Designing a minibinder against a Paenibacillaceae phosphoglycerate mutase

A leucine on a strand of the target serves the starting binder in two ways: its side chain offers a nonpolar surface, and its backbone offers hydrogen bonds. It belongs to 2,3-bisphosphoglycerate-dependent phosphoglycerate mutase from Paenibacillaceae, here paired with a 63-residue minibinder. All structures and binding outcomes described are computational estimates, and none has been measured.

Target sequence: MNTMLYLIRHAESPYVAGKELERGLSPKGQRDAERAKVILHNRVIDCFYSSPYARAVLTITPLAQERMRKIQLINDLRERTIGDIADTGFYEAKRLVYQDFTFSFPHGESSERAQKRGIQVVEQLLTQHKGKSVAIGIHGDIMTLMLHYFDPHYDFDFWQSTSMPDIYKAEFSGLQLVKVTREWNEYS

Starting binder sequence: MLRHVFDEDDELLFAFYVDKNGDIHVFPSVDDTAGLTDEEMKEIAREALEKTSSSIYRRKSRR

Folding the sequences together gives this model.
Amino acid sequence: MNTMLYLIRHAESPYVAGKELERGLSPKGQRDAERAKVILHNRVIDCFYSSPYARAVLTITPLAQERMRKIQLINDLRERTIGDIADTGFYEAKRLVYQDFTFSFPHGESSERAQKRGIQVVEQLLTQHKGKSVAIGIHGDIMTLMLHYFDPHYDFDFWQSTSMPDIYKAEFSGLQLVKVTREWNEYS
Amino acid sequence: MLRHVFDEDDELLFAFYVDKNGDIHVFPSVDDTAGLTDEEMKEIAREALEKTSSSIYRRKSRR
Repeated sequence: MNTMLYLIRHAESPYVAGKELERGLSPKGQRDAERAKVILHNRVIDCFYSSPYARAVLTITPLAQERMRKIQLINDLRERTIGDIADTGFYEAKRLVYQDFTFSFPHGESSERAQKRGIQVVEQLLTQHKGKSVAIGIHGDIMTLMLHYFDPHYDFDFWQSTSMPDIYKAEFSGLQLVKVTREWNEYS
Repeated sequence: MLRHVFDEDDELLFAFYVDKNGDIHVFPSVDDTAGLTDEEMKEIAREALEKTSSSIYRRKSRR
């Protein structure tokens, strides 16, 4: 029996300098968190986990509350720390860290390092919840890097293609990724 | 607003928020070595609300 991971990228969150842990959802982000609940209404979801970052927790809270389930926090699901990009543009900085997985900006985290901690979590959850369905609140980079480990076509272009929020159902046979389906849509 | 509670070693214990009705909702860390129950987390959350307006609260270790 396959294990399902619902990877849920957080909804829109206004940037607030120095507040990465605690910045929450915009009004649109809150409405989209409710829509994520609607989209997944009929899906079996046995367990809920999230990055500790407020925007990730808040995005899956409506769904978890509907199911009367607790959200457990996993620190290693936190977003990749990009570091001090100085005068490098945001998208150019992202391109560089995907271009060379060992590269990192000062005080930043390389894609290799972020992927390693993300995969440690994926393997733990797949082992603990064999045959079940798990919802996971996370972020764009860490989600892309987790998928990239299993299939390298999940790269910088994929990261650029995702929305905020986004929902990917990743189906596993043991520790093998067998299928990914995008569940989020802008029109339902 | 979601608030975060850490131990003295900067390990995350749990997060929480207070809803419109004043009810506290807790989200435990899977790495919480203290083994806090929901009621223990809520009591710590009330302590944090009394002691600080910051979204981050650090507990002293046990004696």

That leucine is target L73. Binder P28 and V30 hydrogen-bond with it, backbone to backbone, while binder L12, F27 and V30 rest against it. Elsewhere, binder H4, F6 and I56 gather around target L21, and binder L2 meets a target helix. Polar links join binder Y17, D38 and S55 to target Q65, K70 and E22, respectively. Each variant is made from, and compared with, the incumbent, meaning the best design so far.

In the computational screen, L2→N + F6→Y + S29→E is predicted to weaken binding greatly. In the incumbent, loop residue L2 lies against target A54 and V57, first-strand F6 against target L21, and loop residue S29 only grazes target L73. The variant cannot be placed reliably on the target. Adding polarity at nonpolar contacts is a plausible cause, but no single substitution can be blamed.

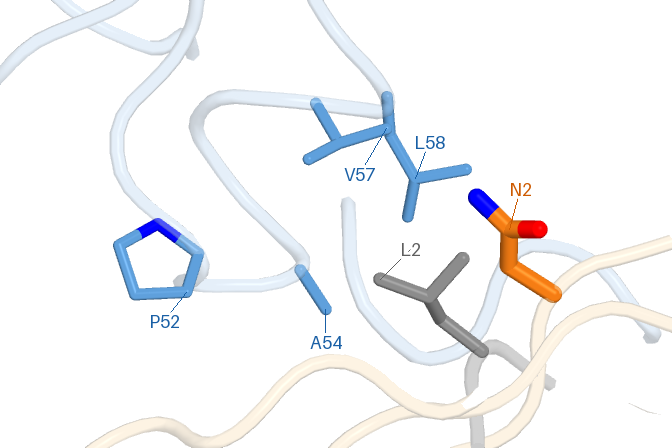
Binder L2→N beside target P52, A54, V57 and L58, with the old side chain gray, the new one orange and target residues blue. Each close-up shows one of several predicted models, with close polar atoms joined by dashes; the text counts only contacts that most of the models share.

Relative to the incumbent, L2→N + F6→R + F14→L seems, in the model, to strongly disfavor complex formation. No dependable binding mode emerges. Binder F14, on the second strand, has no persistent target contact to lose, so suspicion falls first on the amide and the charge replacing hydrophobic L2 and F6, though F14 could matter to the fold.

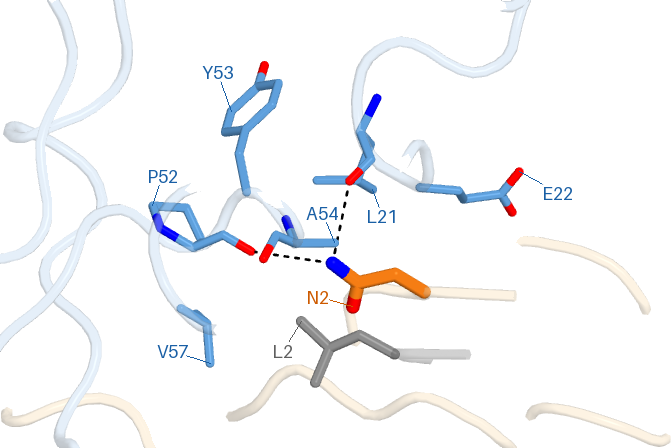
Binder L2→N, shown with target L21, E22, P52, Y53, A54 and V57.

For the binder in complex with the target, H4→I is predicted to be a sharply affinity-reducing change. The histidine, on the first strand, touches target L21 and hydrogen-bonds to the backbone of target P52. Isoleucine has neither a flat ring nor a hydrogen-bonding side chain, and the binder's placement becomes uncertain. Hydrophobicity alone appears insufficient here.

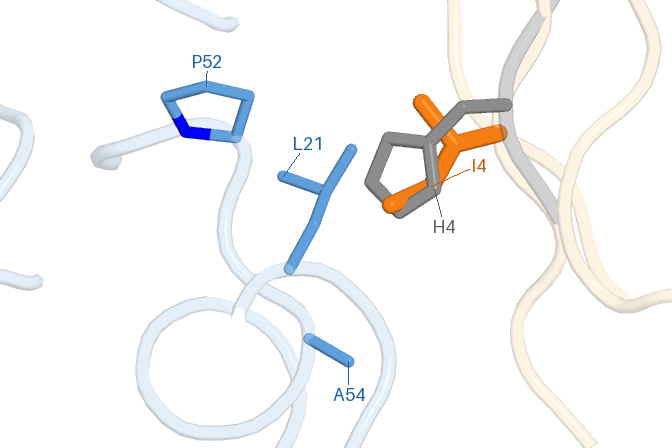
Binder H4→I beside target L21, P52 and A54.

H25→D, when compared with the incumbent, produces looser predicted binding. This third-strand position only brushes target Q65 with either side chain, so the contacts do not explain the loss. Aspartate's generally poor fit in strands may contribute.

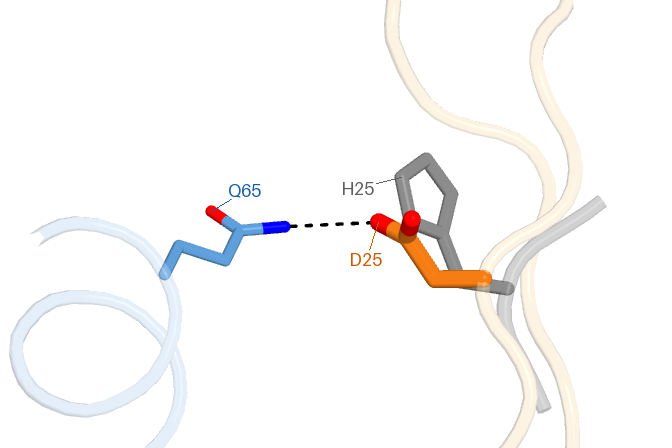
Binder H25→D beside target Q65.

When the binder is modified by A15→R, its computed affinity falls steeply. The alanine sits on the second strand, just within reach of target L73, and with arginine there is no trustworthy bound arrangement. A long, charged side chain probably fits badly so near that leucine.

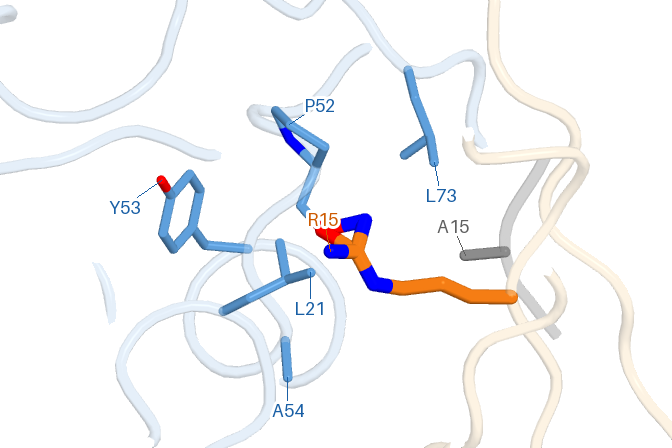
Binder A15→R with target L21, P52, Y53, A54 and L73.

H4→D, within the binding region, strongly disfavors modelled binding. The complex is too uncertain to show what replaces histidine's contacts with target L21 and P52. Aspartate removes the ring and brings a negative charge to a largely nonpolar spot, where shedding its water would likely be costly.

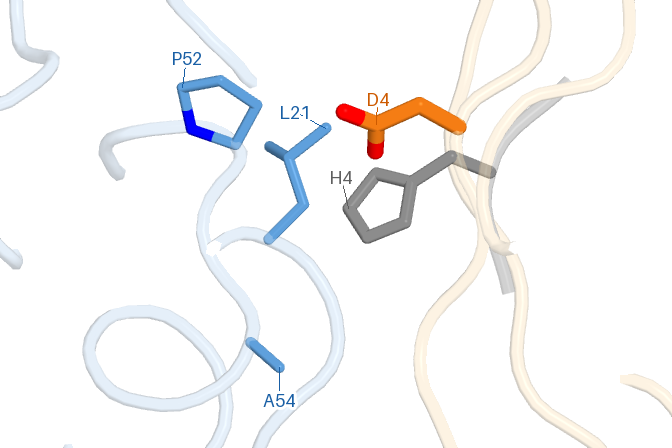
Binder H4→D beside target L21, P52 and A54.

In the screen, F6→I is predicted to weaken binding. Phenylalanine reaches from the first strand to target L21, whereas isoleucine keeps no lasting contact with the target. Both are hydrophobic, which suggests that the ring's length and shape are what matter.

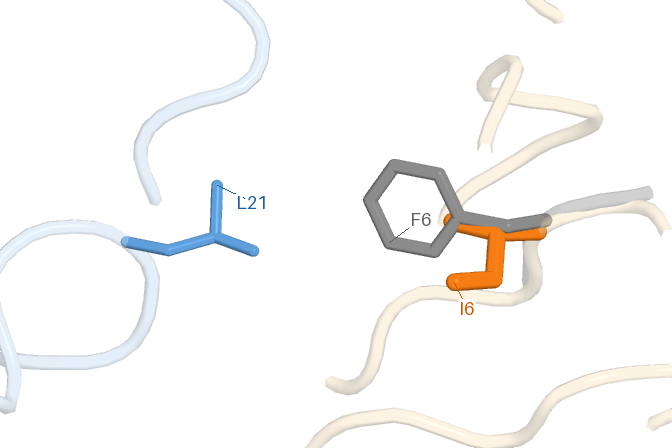
Binder F6→I beside target L21.

Against the incumbent, L2→Q + H4→N + F27→W appears to disfavor the computed complex heavily. The binder settles in a different position. Its Q2 leaves target A54 and V57 for I71, and its N4 keeps the bond to the target P52 backbone but trades L21 for L73. On the third strand, binder F27 had covered target V57, I71 and L73, while W27 leans on target K70 and hydrogen-bonds to the I71 backbone.

New contacts form, including a salt bridge from binder R58 to target E22, but the hydrogen bonds from binder Y17 to target Q65 and binder P28 to target L73 disappear. The shift apparently costs more than it returns, although its cause cannot be assigned to one substitution.

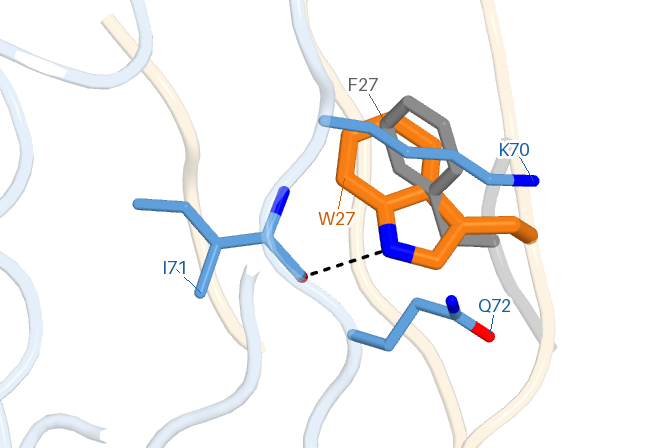
Binder F27→W beside target K70, I71 and Q72, with the old binder overlaid on the new pose.

In complex with the target, A15→L + Y17→Q + I56→Y is expected to reduce affinity greatly. It enlarges the second-strand residue near target L73, shortens the one that hydrogen-bonds to target Q65, and adds bulk where the fourth strand meets target L21. No convincing placement results. Crowding or a lost hydrogen bond could each be responsible.

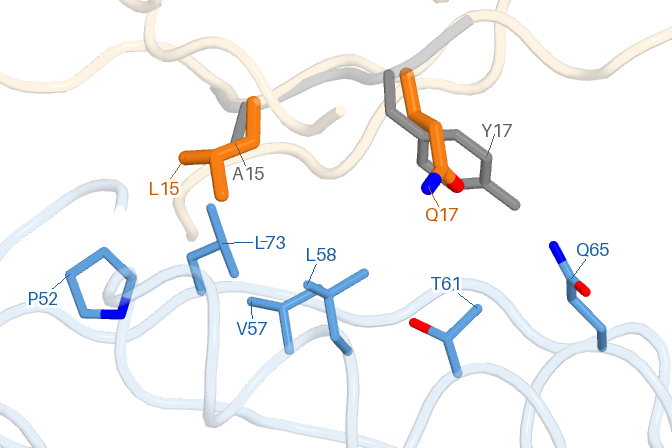
Binder A15→L + Y17→Q with target P52, V57, L58, T61, Q65 and L73.

F14→W, compared with the incumbent, gives much looser predicted binding. Neither ring holds a contact with the target from this second-strand position, yet binder V30 loses its packing against target L73. The effect is presumably indirect, with the larger ring perhaps disturbing the binder's own structure.

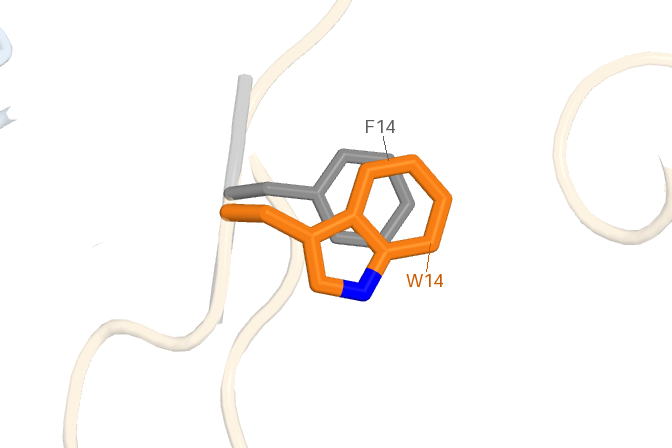
Binder F14→W, with no target residue near enough to draw.

With H4→F, the binder's computed affinity rises. Phenylalanine gives up the hydrogen bond to target P52 but keeps target L21 and adds E22 and A54, while binder I56 loses touch with target L21. Given the results with isoleucine and aspartate, a flat aromatic ring seems to count for more than the hydrogen bond. This variant becomes the incumbent.

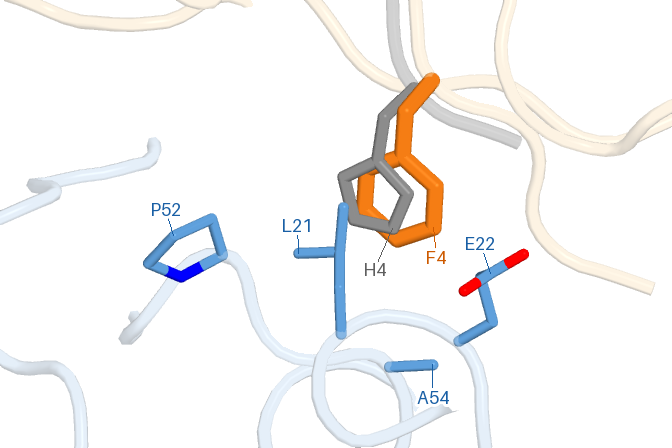
Binder H4→F beside target L21, E22, P52 and A54.

L2→K, within the binding region, is predicted to disfavor binding strongly. Leucine's fit against target A54 and V57 gives way to a complex with no reliable geometry, probably because that nonpolar helix surface offers nothing to a charge. Every variant replacing L2 has fared badly, and this one isolates the position. Leucine stays.

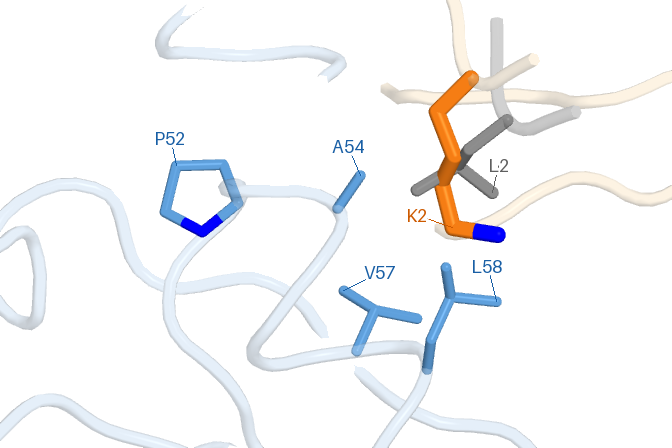
Binder L2→K beside target P52, A54, V57 and L58.

The screen predicts that F27→A strengthens binding. Alanine still touches target I71 and L73, though it no longer reaches V57. Binder Y17 now rests on target T61 and binder D38 on target K70, while binder L12 comes away from target P52. A small side chain may let the surrounding surfaces sit closer, which is also consistent with the poor result of the variant containing W27. F27→A joins H4→F in the incumbent.

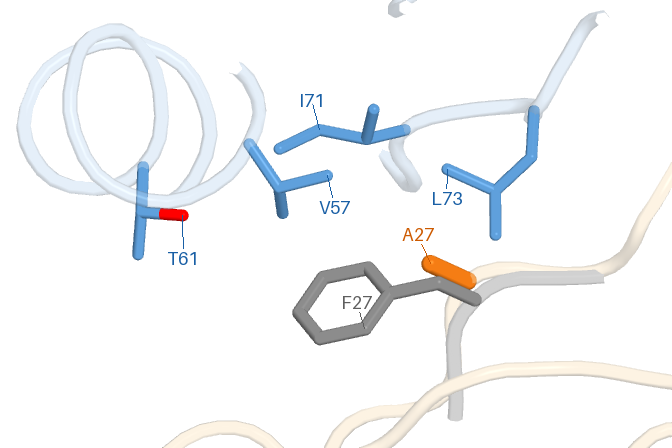
Binder F27→A beside target V57, T61, I71 and L73.

Relative to the incumbent, G35→D seems to leave modelled complex formation about the same. This loop position has no sustained target contact with either residue, so the added charge probably faces solvent. The substitution is not carried forward.

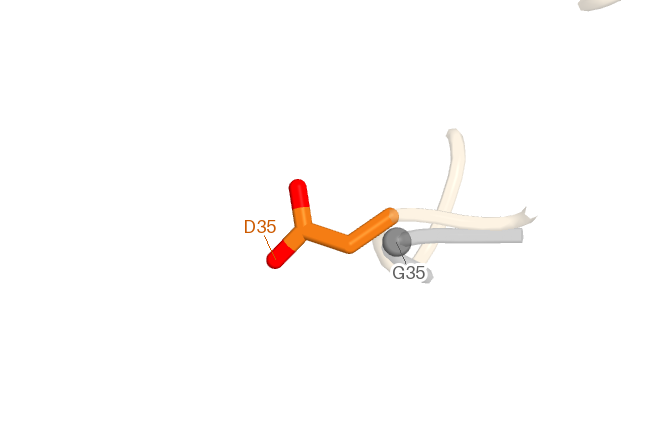
Binder G35→D, with no target residue near enough to draw.

For the bound design, K20→E + V30→I + D32→S is a predicted affinity-enhancing change. All three sit in loops, and positions 20 and 32 have no regular target contact before or after. Binder I30 keeps valine's backbone hydrogen bond to target L73 and its packing against Q72 and I74, but no longer lies against Y49 or L73. These contacts offer no clear reason for the gain. All three substitutions enter the incumbent.

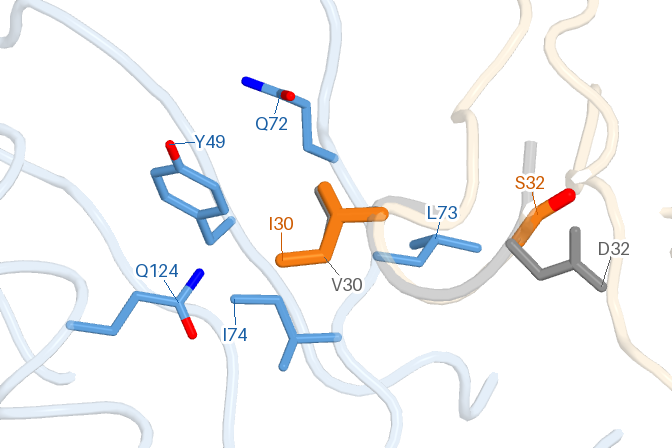
Binder V30→I + D32→S with target Y49, Q72, L73, I74 and Q124.

I30→V, when compared with the incumbent, produces roughly equivalent predicted binding. Valine regains packing against target Y49 and L73, loses Q72, and retains I74 and the backbone hydrogen bond. This reversal suggests that the preceding gain owes more to K20→E, D32→S or both, perhaps through charge or loop shape. The incumbent keeps I30.

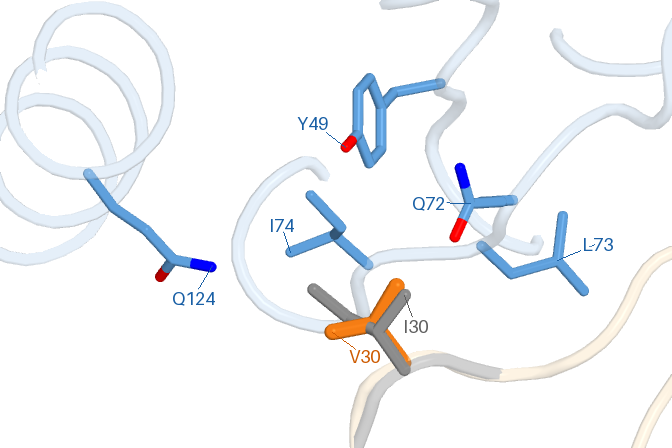
Binder I30→V with target Y49, Q72, L73, I74 and Q124.

The best design overall carries H4→F + K20→E + F27→A + V30→I + D32→S and is predicted to bind far better than the starting binder.

Final binder sequence: MLRFVFDEDDELLFAFYVDENGDIHVAPSIDSTAGLTDEEMKEIAREALEKTSSSIYRRKSRR

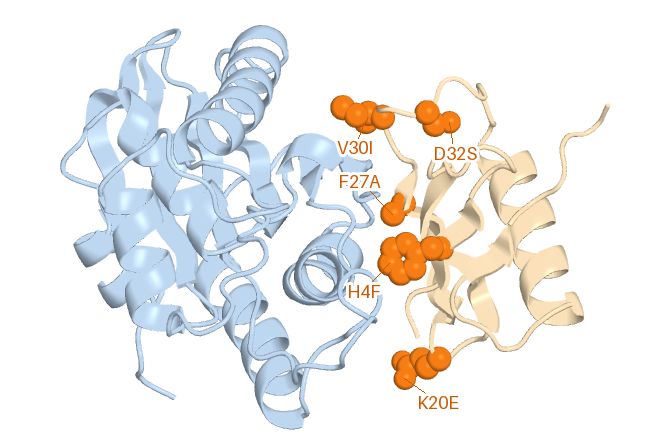
The whole final complex, with the target pale blue, the binder pale orange and side chains that differ from the start as orange spheres.

The predictions favor a binder that pairs with the target's strand and covers the neighboring nonpolar surface with side chains of the appropriate shape. Binder P28 and residue 30 supply the backbone pairing with target L73, and valine and isoleucine serve about equally at 30. The preferred side chains are leucine at binder position 2 for target A54 and V57, phenylalanine at 4 and 6 around target L21, and a small alanine at 27 against target I71 and L73. Around these, the final model has binder Y17 on target T61 and Q65, binder S55 and I56 at target E22, binder D31 hydrogen-bonded to the target N75 backbone, and binder D38 in a salt bridge with target K70, although none of these is tested alone.

The predictions argue against lysine at binder position 2, aspartate at 4 or 25, arginine at 15, and isoleucine in place of the rings at 4 and 6. Positions without direct contact also deserve care: tryptophan at 14 is strongly disfavored, whereas E20 and S32 together accompany a computed gain.